The binder covers a helix on the surface of a JAB domain-containing protein from Pseudomonadota, together with the loops beside it. The exposed face of this helix is largely nonpolar, with alanines set among larger aromatic and aliphatic side chains, while a neighbouring loop presents charged and polar groups.

Target sequence: MQFMSSWATEDRRVLLNFSDDVLETFRQYIQSEDFESEAGGILLGTIHGNNMLITATTIPTVWDKRSRYFFERLPFGHDAIALAHWMASQGTVRYLGEWHTHPEDYPNPSGLDRSEWNHLSLKRQDKRPMLAVIVGRKNLYVNLVPGSGPGLVMIPVK

The starting design is an 80-residue minibinder: MRQVAKAKVDLDDRLVTTYDKKSDDGKEGQYIIELPLEMLKNLDDDLRRLVESLESLGVKILDVEVEIEDNIYIKILVEN

The predicted pose of the binder on its target:
């Protein structure tokens, strides 16, 4: 497996696990070359205290704006899928954050990424921090965004 | 007794979903999804995604009805 499944904040107070299906989706959308368009979507899963299990994602739709250096999710296409998961799970599977790709082995967020994450996390109705994932060619950048500022970078746990 | 619950998907506060239990044993219920009219232009694609996603997740859809009034109402009868 190319990506680690288990992650935590440095203080181990927040634990995160990506299901095998989610990691396979990330692998399928790796932006191998700079000329390829960014991919992205939302992250869906369950909350267990401070901890999260990511069990599903959405993937790019024809409505999404995509280019080499940004991905912009447009409304309802991804919301419809999130609603389906919420309905099918009787309210336990819900929106937890978003993911997108970079054409880098070891990705770092851009200014645009940070700006968008701040915007999205401030809009959250449940006031929970938003999970933000950048998929690189060899690794993930995993950030927990609490509404403003840079957030807490998560690290892999074996 | 009929059971009504409201839920919000934490993506868009204009999207309101209610659930209405339709049988005493809880095997059937109806989701009513209320959308503002400006979402009408993409409704066919979005409804298709919703239905396909529900079916792929193992939800048995018994009926789908769309009513357009002051808002868009999508009524989905399901078997749990």
């Amino acid at each position: 497996m190319q990506f680690m499944s288990s992650w935590a904040t440095e203080d181990r107070r927040v634990l995160l696990n990506f299901s095998d299906d989610v990691l396979e989706t990330f692998r399928q959308y790796i932006q191998s070359e700079d000329f390829e368009s960014e991919a992205g979507g939302i992250l869906l899963g369950t909350i267990h205290g401070n901890n999260m299990l990511i069990t599903a994602t959405t993937i790019p739709t024809v409505w999404d704006k995509r280019s080499r250096y940004f991905f912009e999710r447009l409304p309802f296409g991804h919301d419809a899928i999130a609603l389906a998961h919420w309905m099918a799970s009787q309210g336990t599977v819900r929106y937890l954050g978003e993911w997108h790709t970079h054409p880098e082995d070891y990705p770092n967020p851009s200014g645009l990424d940070r700006s968008e994450w701040n915007h999205l996390s401030l809009k959250r109705q449940d006031k929970r921090p938003m999970l933000a994932v950048i998929v690189g060619r060899k690794n993930l950048y995993v950030n927990l965004v609490p509404g403003s500022g840079p957030g807490l970078v998560m690290i892999p746990v074996k | 007794m009929r059971q009504v619950a409201k839920a919000k998907v934490d993506l868009d506060d204009r999207l309101v979903t209610t659930y209405d239990k339709k049988s005493d044993d809880g095997k059937e219920g109806q989701y009513i999804i209320e959308l503002p009219l400006e979402m009408l232009k993409n409704l066919d694609d979005d409804l298709r995604r919703l239905v396909e996603s529900l079916e792929s997740l193992g939800v048995k859809i018994l009926d789908v009805e769309v009513e357009i009034e002051d808002n868009i109402y999508i009524k989905i009868l399901v078997e749990n």

The binder's first helix lies along the target from F76 to A88, its strands meet target L83, W86 and M87, and the end of its first strand reaches the target loop at R124 to D126. Each design below carries substitutions in the binder and is compared with the parent, meaning the best design up to that point. All structures and effects on binding are computed rather than measured, and may be mistaken.

## Design 1: D46→F

D46, in the binder's first helix, rests against target F76. The model output for D46→F is greatly improved binding, and this design becomes the parent.

The phenylalanine keeps the contact with target F76 and extends to D79 and A80. Binder D45 gains a hydrogen bond to target W63, while binder Y31 loses one to the backbone of target M87. The ring probably covers nonpolar surface that a carboxylate suits poorly, and the change also removes a negative charge near target D79.

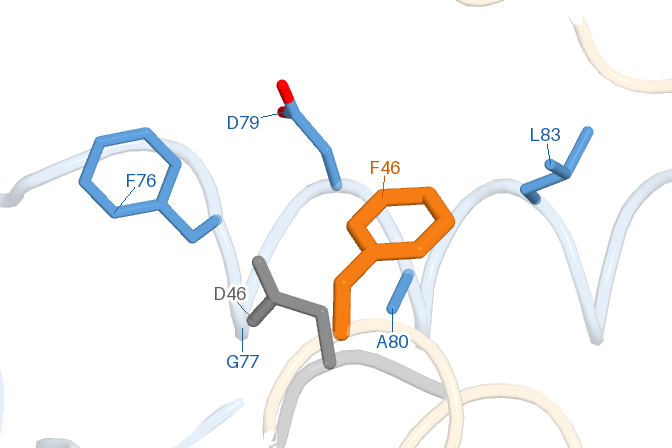
D46→F, with the old side chain in gray, the new one in orange and target F76, G77, D79, A80 and L83 in blue. Each close-up shows one of several predicted models, with close polar atoms joined by dashes; the text counts only contacts that most of the models share.

## Design 2: D13→G

D13 sits in the loop after the binder's first strand and only grazes target Q125. D13→G is predicted to make little difference, and the parent stays.

The glycine backbone forms a hydrogen bond to target Q125, binder Y31 regains its bond to target M87, and binder D12 is no longer close to the like charge of target D79. These apparent gains may be too small to matter, or may be offset by a more flexible loop.

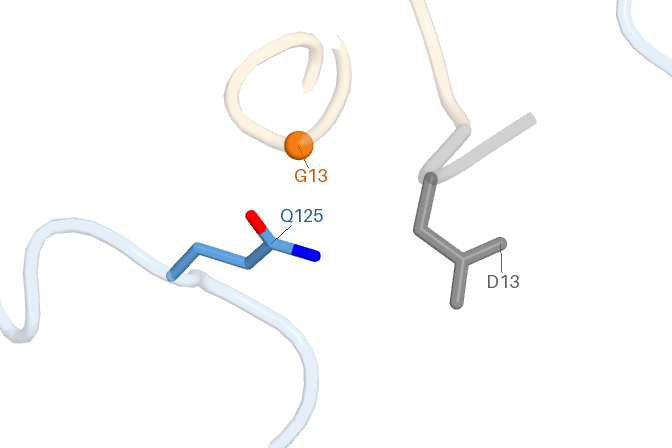
D13→G beside target Q125.

## Design 3: L11→I

L11, in the same binder loop, lies against target I42, D79 and Y95. Predicted binding with L11→I holds, and the substitution is not kept.

The isoleucine, which branches closer to the backbone, makes no consistent contact with the target. This suggests that the leucine's packing is not essential.

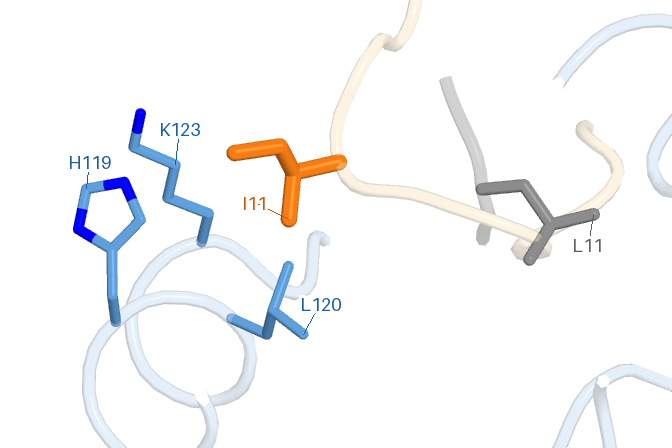
L11→I, with the old binder laid onto the new pose and target H119, L120 and K123 drawn.

## Design 4: L54→P

L54, in the binder's first helix, contacts target A84 and M87. L54→P is expected to leave a much weaker binder and is discarded.

The variant cannot be placed reliably on the target. Proline lacks the amide hydrogen needed for helical hydrogen bonding, so it probably distorts a helix that supplies much of the interface.

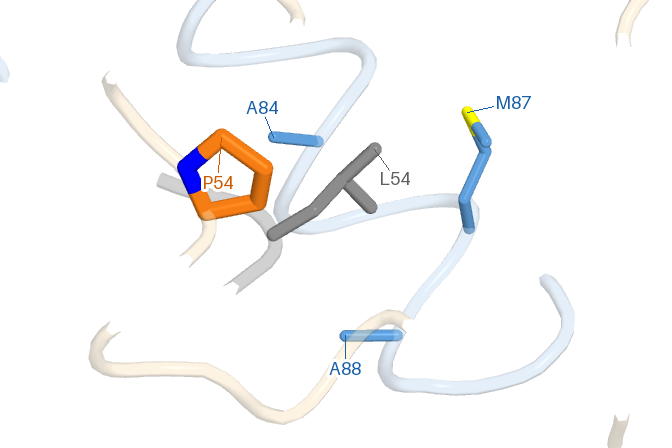
L54→P with target A84, M87 and A88.

## Design 5: Y31→H + L57→K

Y31, on the binder's third strand, touches target M87, and L57, in its first helix, meets target A84, H85 and A88. The model output for the pair is severely impaired binding, so neither is kept.

Both new side chains retain the old partners, and the lysine adds a hydrogen bond to target H85. Among other shifts, binder R14 forms a salt bridge with target D79, while binder L11 leaves target I42 and Y95. Placing polar groups against nonpolar surface may cost more than the new bonds return, though the loss cannot be assigned to either substitution alone.

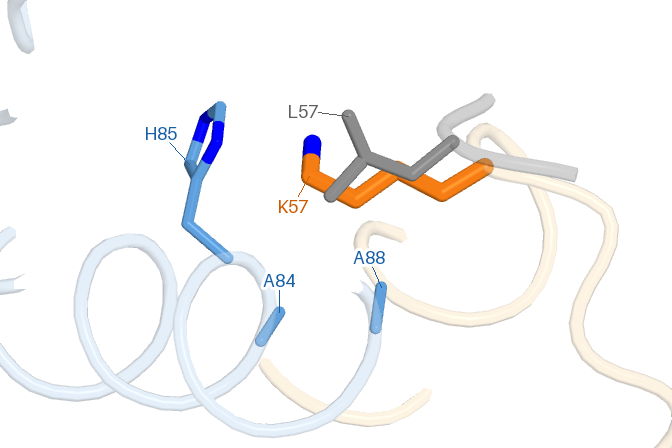
L57→K with target A84, H85 and A88.

## Design 6: L54→R

Arginine replaces the binder's helical L54, which sits against target A84 and M87. The computed effect of L54→R is a large impairment, and the leucine stays.

No dependable arrangement of the complex emerges. A long, charged side chain is probably hard to accommodate against alanine and methionine, which cannot compensate it for lost hydration.

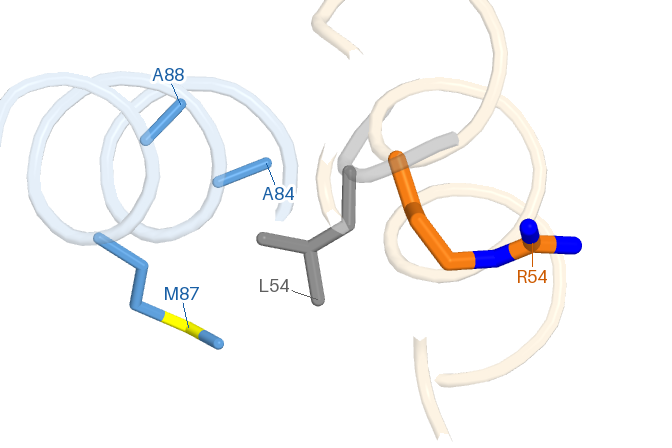
L54→R with target A84, M87 and A88.

## Design 7: D10→E

D10, ending the binder's first strand, forms a salt bridge with target R124 and a hydrogen bond to the backbone of Q125, close to the like charge of D126. Modelled binding with D10→E holds, and the parent is unchanged.

The glutamate still touches target R124, bonds to Q125 and lies near D126, but its salt bridge moves to target R94. The longer acid seems to exchange one arginine partner for another at no net gain.

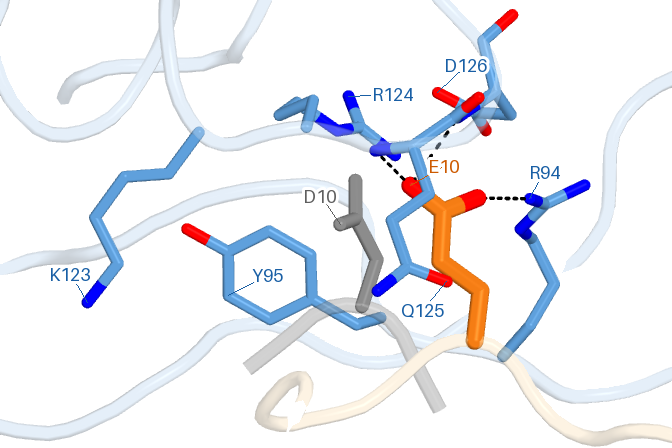
D10→E among target R94, R124, Q125 and D126.

## Design 8: T17→F + F46→R

T17, on the binder's second strand, touches target L83, while binder F46 covers target F76, D79 and A80. Together the substitutions leave a far weaker predicted binder, and both are dropped.

The modelled complex is too uncertain for its contacts to be read. Arginine plausibly forfeits the nonpolar packing at position 46, and phenylalanine may crowd target L83, but the two effects are not separated.

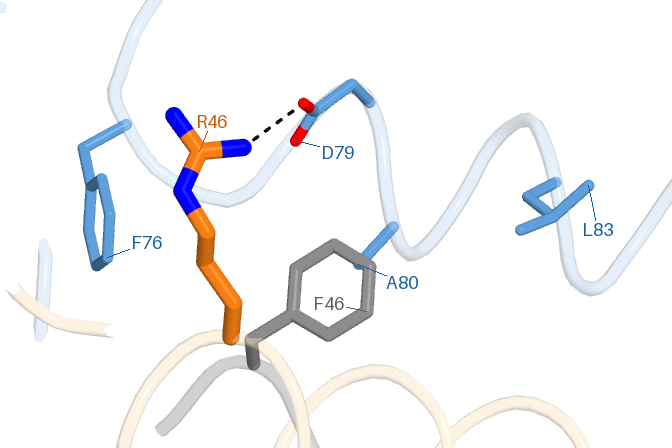
F46→R with target F76, D79, A80 and L83.

## Design 9: Y31→M

Binder Y31 leans from the third strand onto target M87. The model output for Y31→M is impaired binding, so the tyrosine is retained.

Methionine also touches target M87, and the contacts therefore do not explain the loss. One possibility is that a rigid aromatic ring fills this space better than a flexible chain.

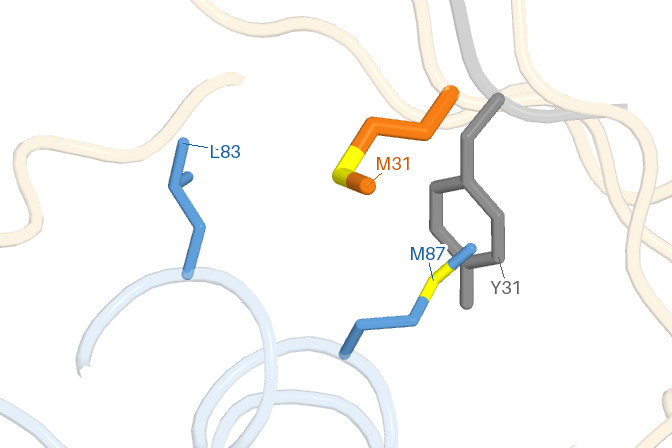
Y31→M with target L83 and M87.

## Design 10: F46→H

F46 spans target F76, D79 and A80 from the binder's first helix. F46→H is predicted to be an impairment and is not carried forward.

Histidine still meets target D79 and A80, but a hydrogen bond to the backbone of F76 replaces the packing against that residue. As with aspartate in the starting design, a polar side chain appears to suit this patch less well than a hydrophobic ring.

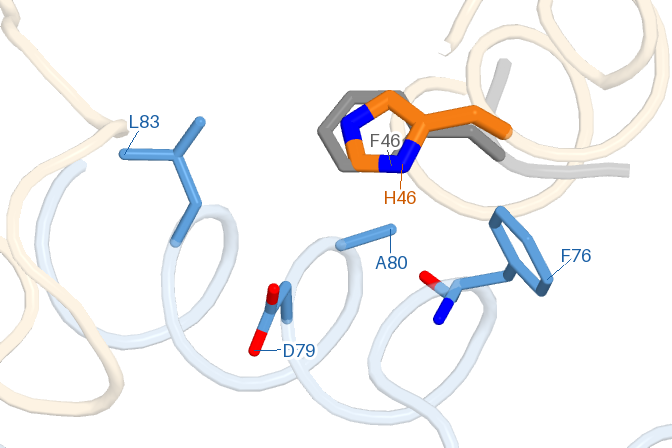
F46→H with target F76, D79, A80 and L83.

## Design 11: N42→D

N42, early in the binder's first helix, touches target F76. Computed binding with N42→D stays about level, and the parent stands.

Aspartate, similar in size, preserves the contact, and its charge may remain exposed to water. The hydrogen bond from binder Y31 to target M87 returns, again without evident benefit.

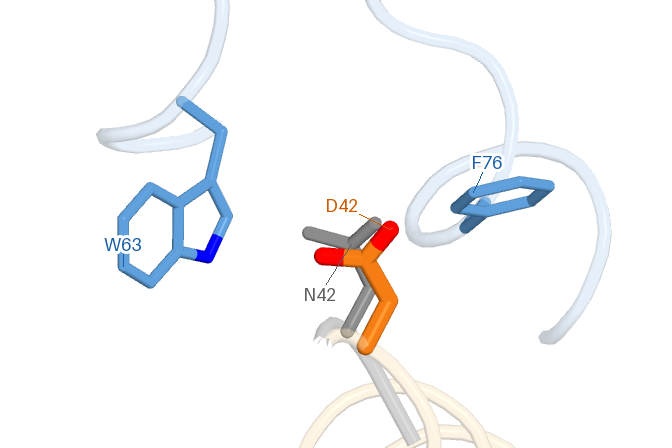
N42→D with target W63 and F76.

## Design 12: L54→A

Alanine replaces binder L54, the helix residue facing target A84 and M87. L54→A leaves a binder predicted to be about as good as the parent, which is retained.

Alanine reaches only target A84, while elsewhere binder K8, V9 and L11 gain contacts with target Q125, W86 and A82, respectively. Read alongside proline and arginine, this suggests that position 54 needs a nonpolar, helix-compatible residue more than it needs bulk.

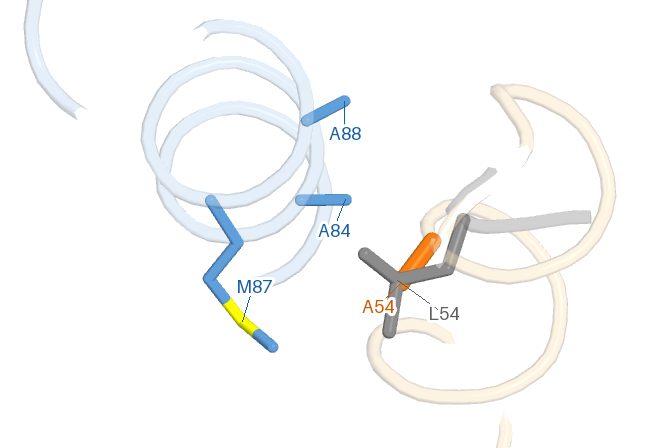
L54→A with target A84, M87 and A88.

## Design 13: D45→L

D45, in the binder's first helix, lies against target W63 and forms a hydrogen bond to it. The model output for D45→L is essentially unaltered binding, and the aspartate stays.

Leucine gives up the hydrogen bond but remains against target W63. Nonpolar contact with the indole may roughly repay the lost bond.

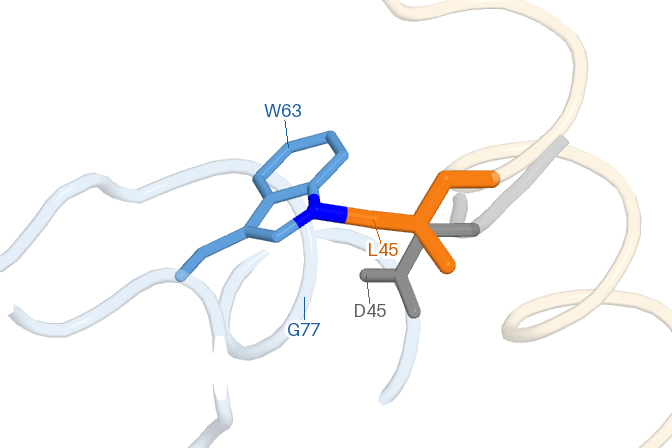
D45→L with target W63 and G77.

## Design 14: K8→R + D10→E

On the binder's first strand, K8 touches target D126, and D10 pairs with target R124 and bonds to the backbone of Q125. The combination is computed to be roughly neutral and is not adopted.

Arginine bonds to the backbone of target K123 and lies against Q125, while glutamate trades the aspartate's partners for target L120. Binder V9 and L11 lose some packing, and binder T17 gains target W86. This edge of the interface seems to allow several comparable arrangements.

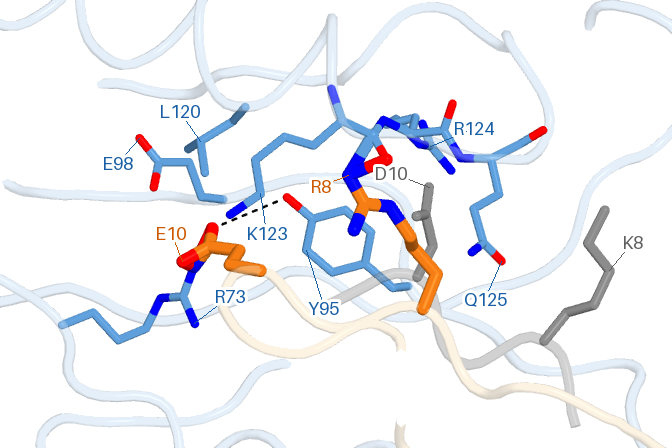
K8→R + D10→E, with the old binder laid onto the new pose, near target L120, K123, R124 and Q125.

## Design 15: D12→S + G29→I

Binder loop residue D12 sits near the like charge of target D79, and G29, on the binder's third strand, has no lasting target contact. Predicted binding with the pair improves greatly, making this design the parent.

Serine forms hydrogen bonds to target R73 and D79, also engages D79 through its backbone, and touches Y95. Isoleucine only brushes target Q90. Nearby, binder V9 shifts to target W86, binder L11 to target A82, and binder D13 meets target P75. Replacing charge repulsion with hydrogen bonds is a plausible explanation, but isoleucine also favors a strand more than glycine does, and neither substitution is tested alone.

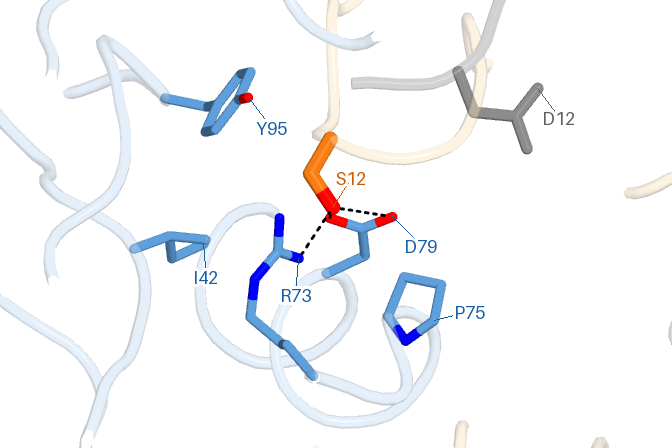
D12→S, with the old binder laid onto the new pose, among target I42, R73, P75, D79 and Y95.

## Design 16: L15→Y + N42→P

L15, on the binder's second strand, touches target Q125, and binder N42 meets target F76. The substitutions are expected to leave an about equally good binder, and neither is kept.

Each new residue keeps its predecessor's partner, though binder D13 loses a backbone hydrogen bond to target D79. Proline may be tolerated here, unlike at position 54, because it lies nearer the beginning of the helix.

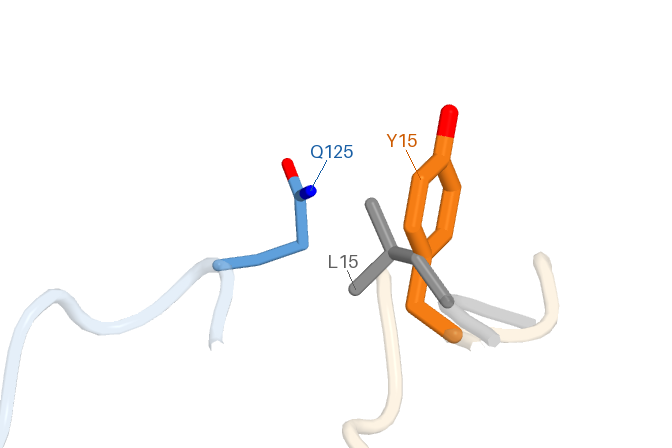
L15→Y beside target Q125.

## Design 17: R49→T

R49 extends from the binder's first helix to target T61 and G77. The model output for R49→T is improved binding, and the substitution is kept.

Threonine loses target T61, retains G77 and gains A80 and I81. Its short, branched side chain probably fits this nonpolar stretch of the target helix more closely than a long, charged one.

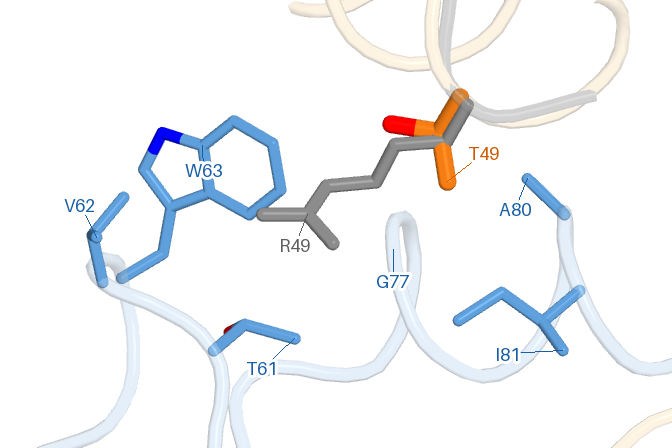
R49→T with target T61, W63, G77, A80 and I81.

## The resulting binder

Design 17 ranks highest overall, with far better predicted binding than the starting design and a confidently modelled interface. It carries D12→S + G29→I + D46→F + R49→T.

Its sequence is: MRQVAKAKVDLSDRLVTTYDKKSDDGKEIQYIIELPLEMLKNLDDFLRTLVESLESLGVKILDVEVEIEDNIYIKILVEN

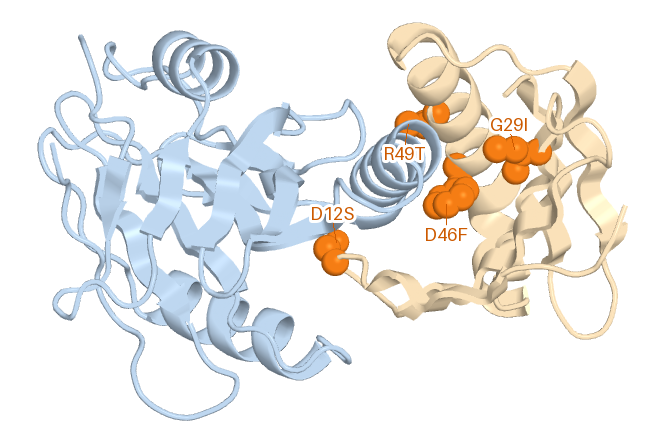
The whole final complex, with the target in pale blue, the binder in pale orange and side chains that differ from the start as orange spheres.

## What the target asks of a binder

The predictions favor a largely nonpolar binder helix laid along target F76 to A88. The clearest preferences are phenylalanine at binder position 46, against target F76 and A80, and a compact, uncharged threonine at 49, against target G77, A80 and I81. Binder leucines 50, 54 and 57 continue this surface, although alanine suffices at 54 and position 50 is not varied. From the binder's sheet, tyrosine is preferred to methionine at 31, over target M87.

Beside target R73 and D79, the predictions favor a small, neutral hydrogen-bonding residue at binder position 12, with the caveat that serine is only seen together with isoleucine at 29. Binder positions 8, 10, 11, 13, 15, 42 and 45 accept the substitutions tried with little computed effect.

The predictions disfavor aspartate or histidine at binder position 46 and proline or arginine at 54, as well as the pairs Y31→H + L57→K and T17→F + F46→R. In these models, an added hydrogen bond does not make up for putting polar side chains on the nonpolar face of the target helix.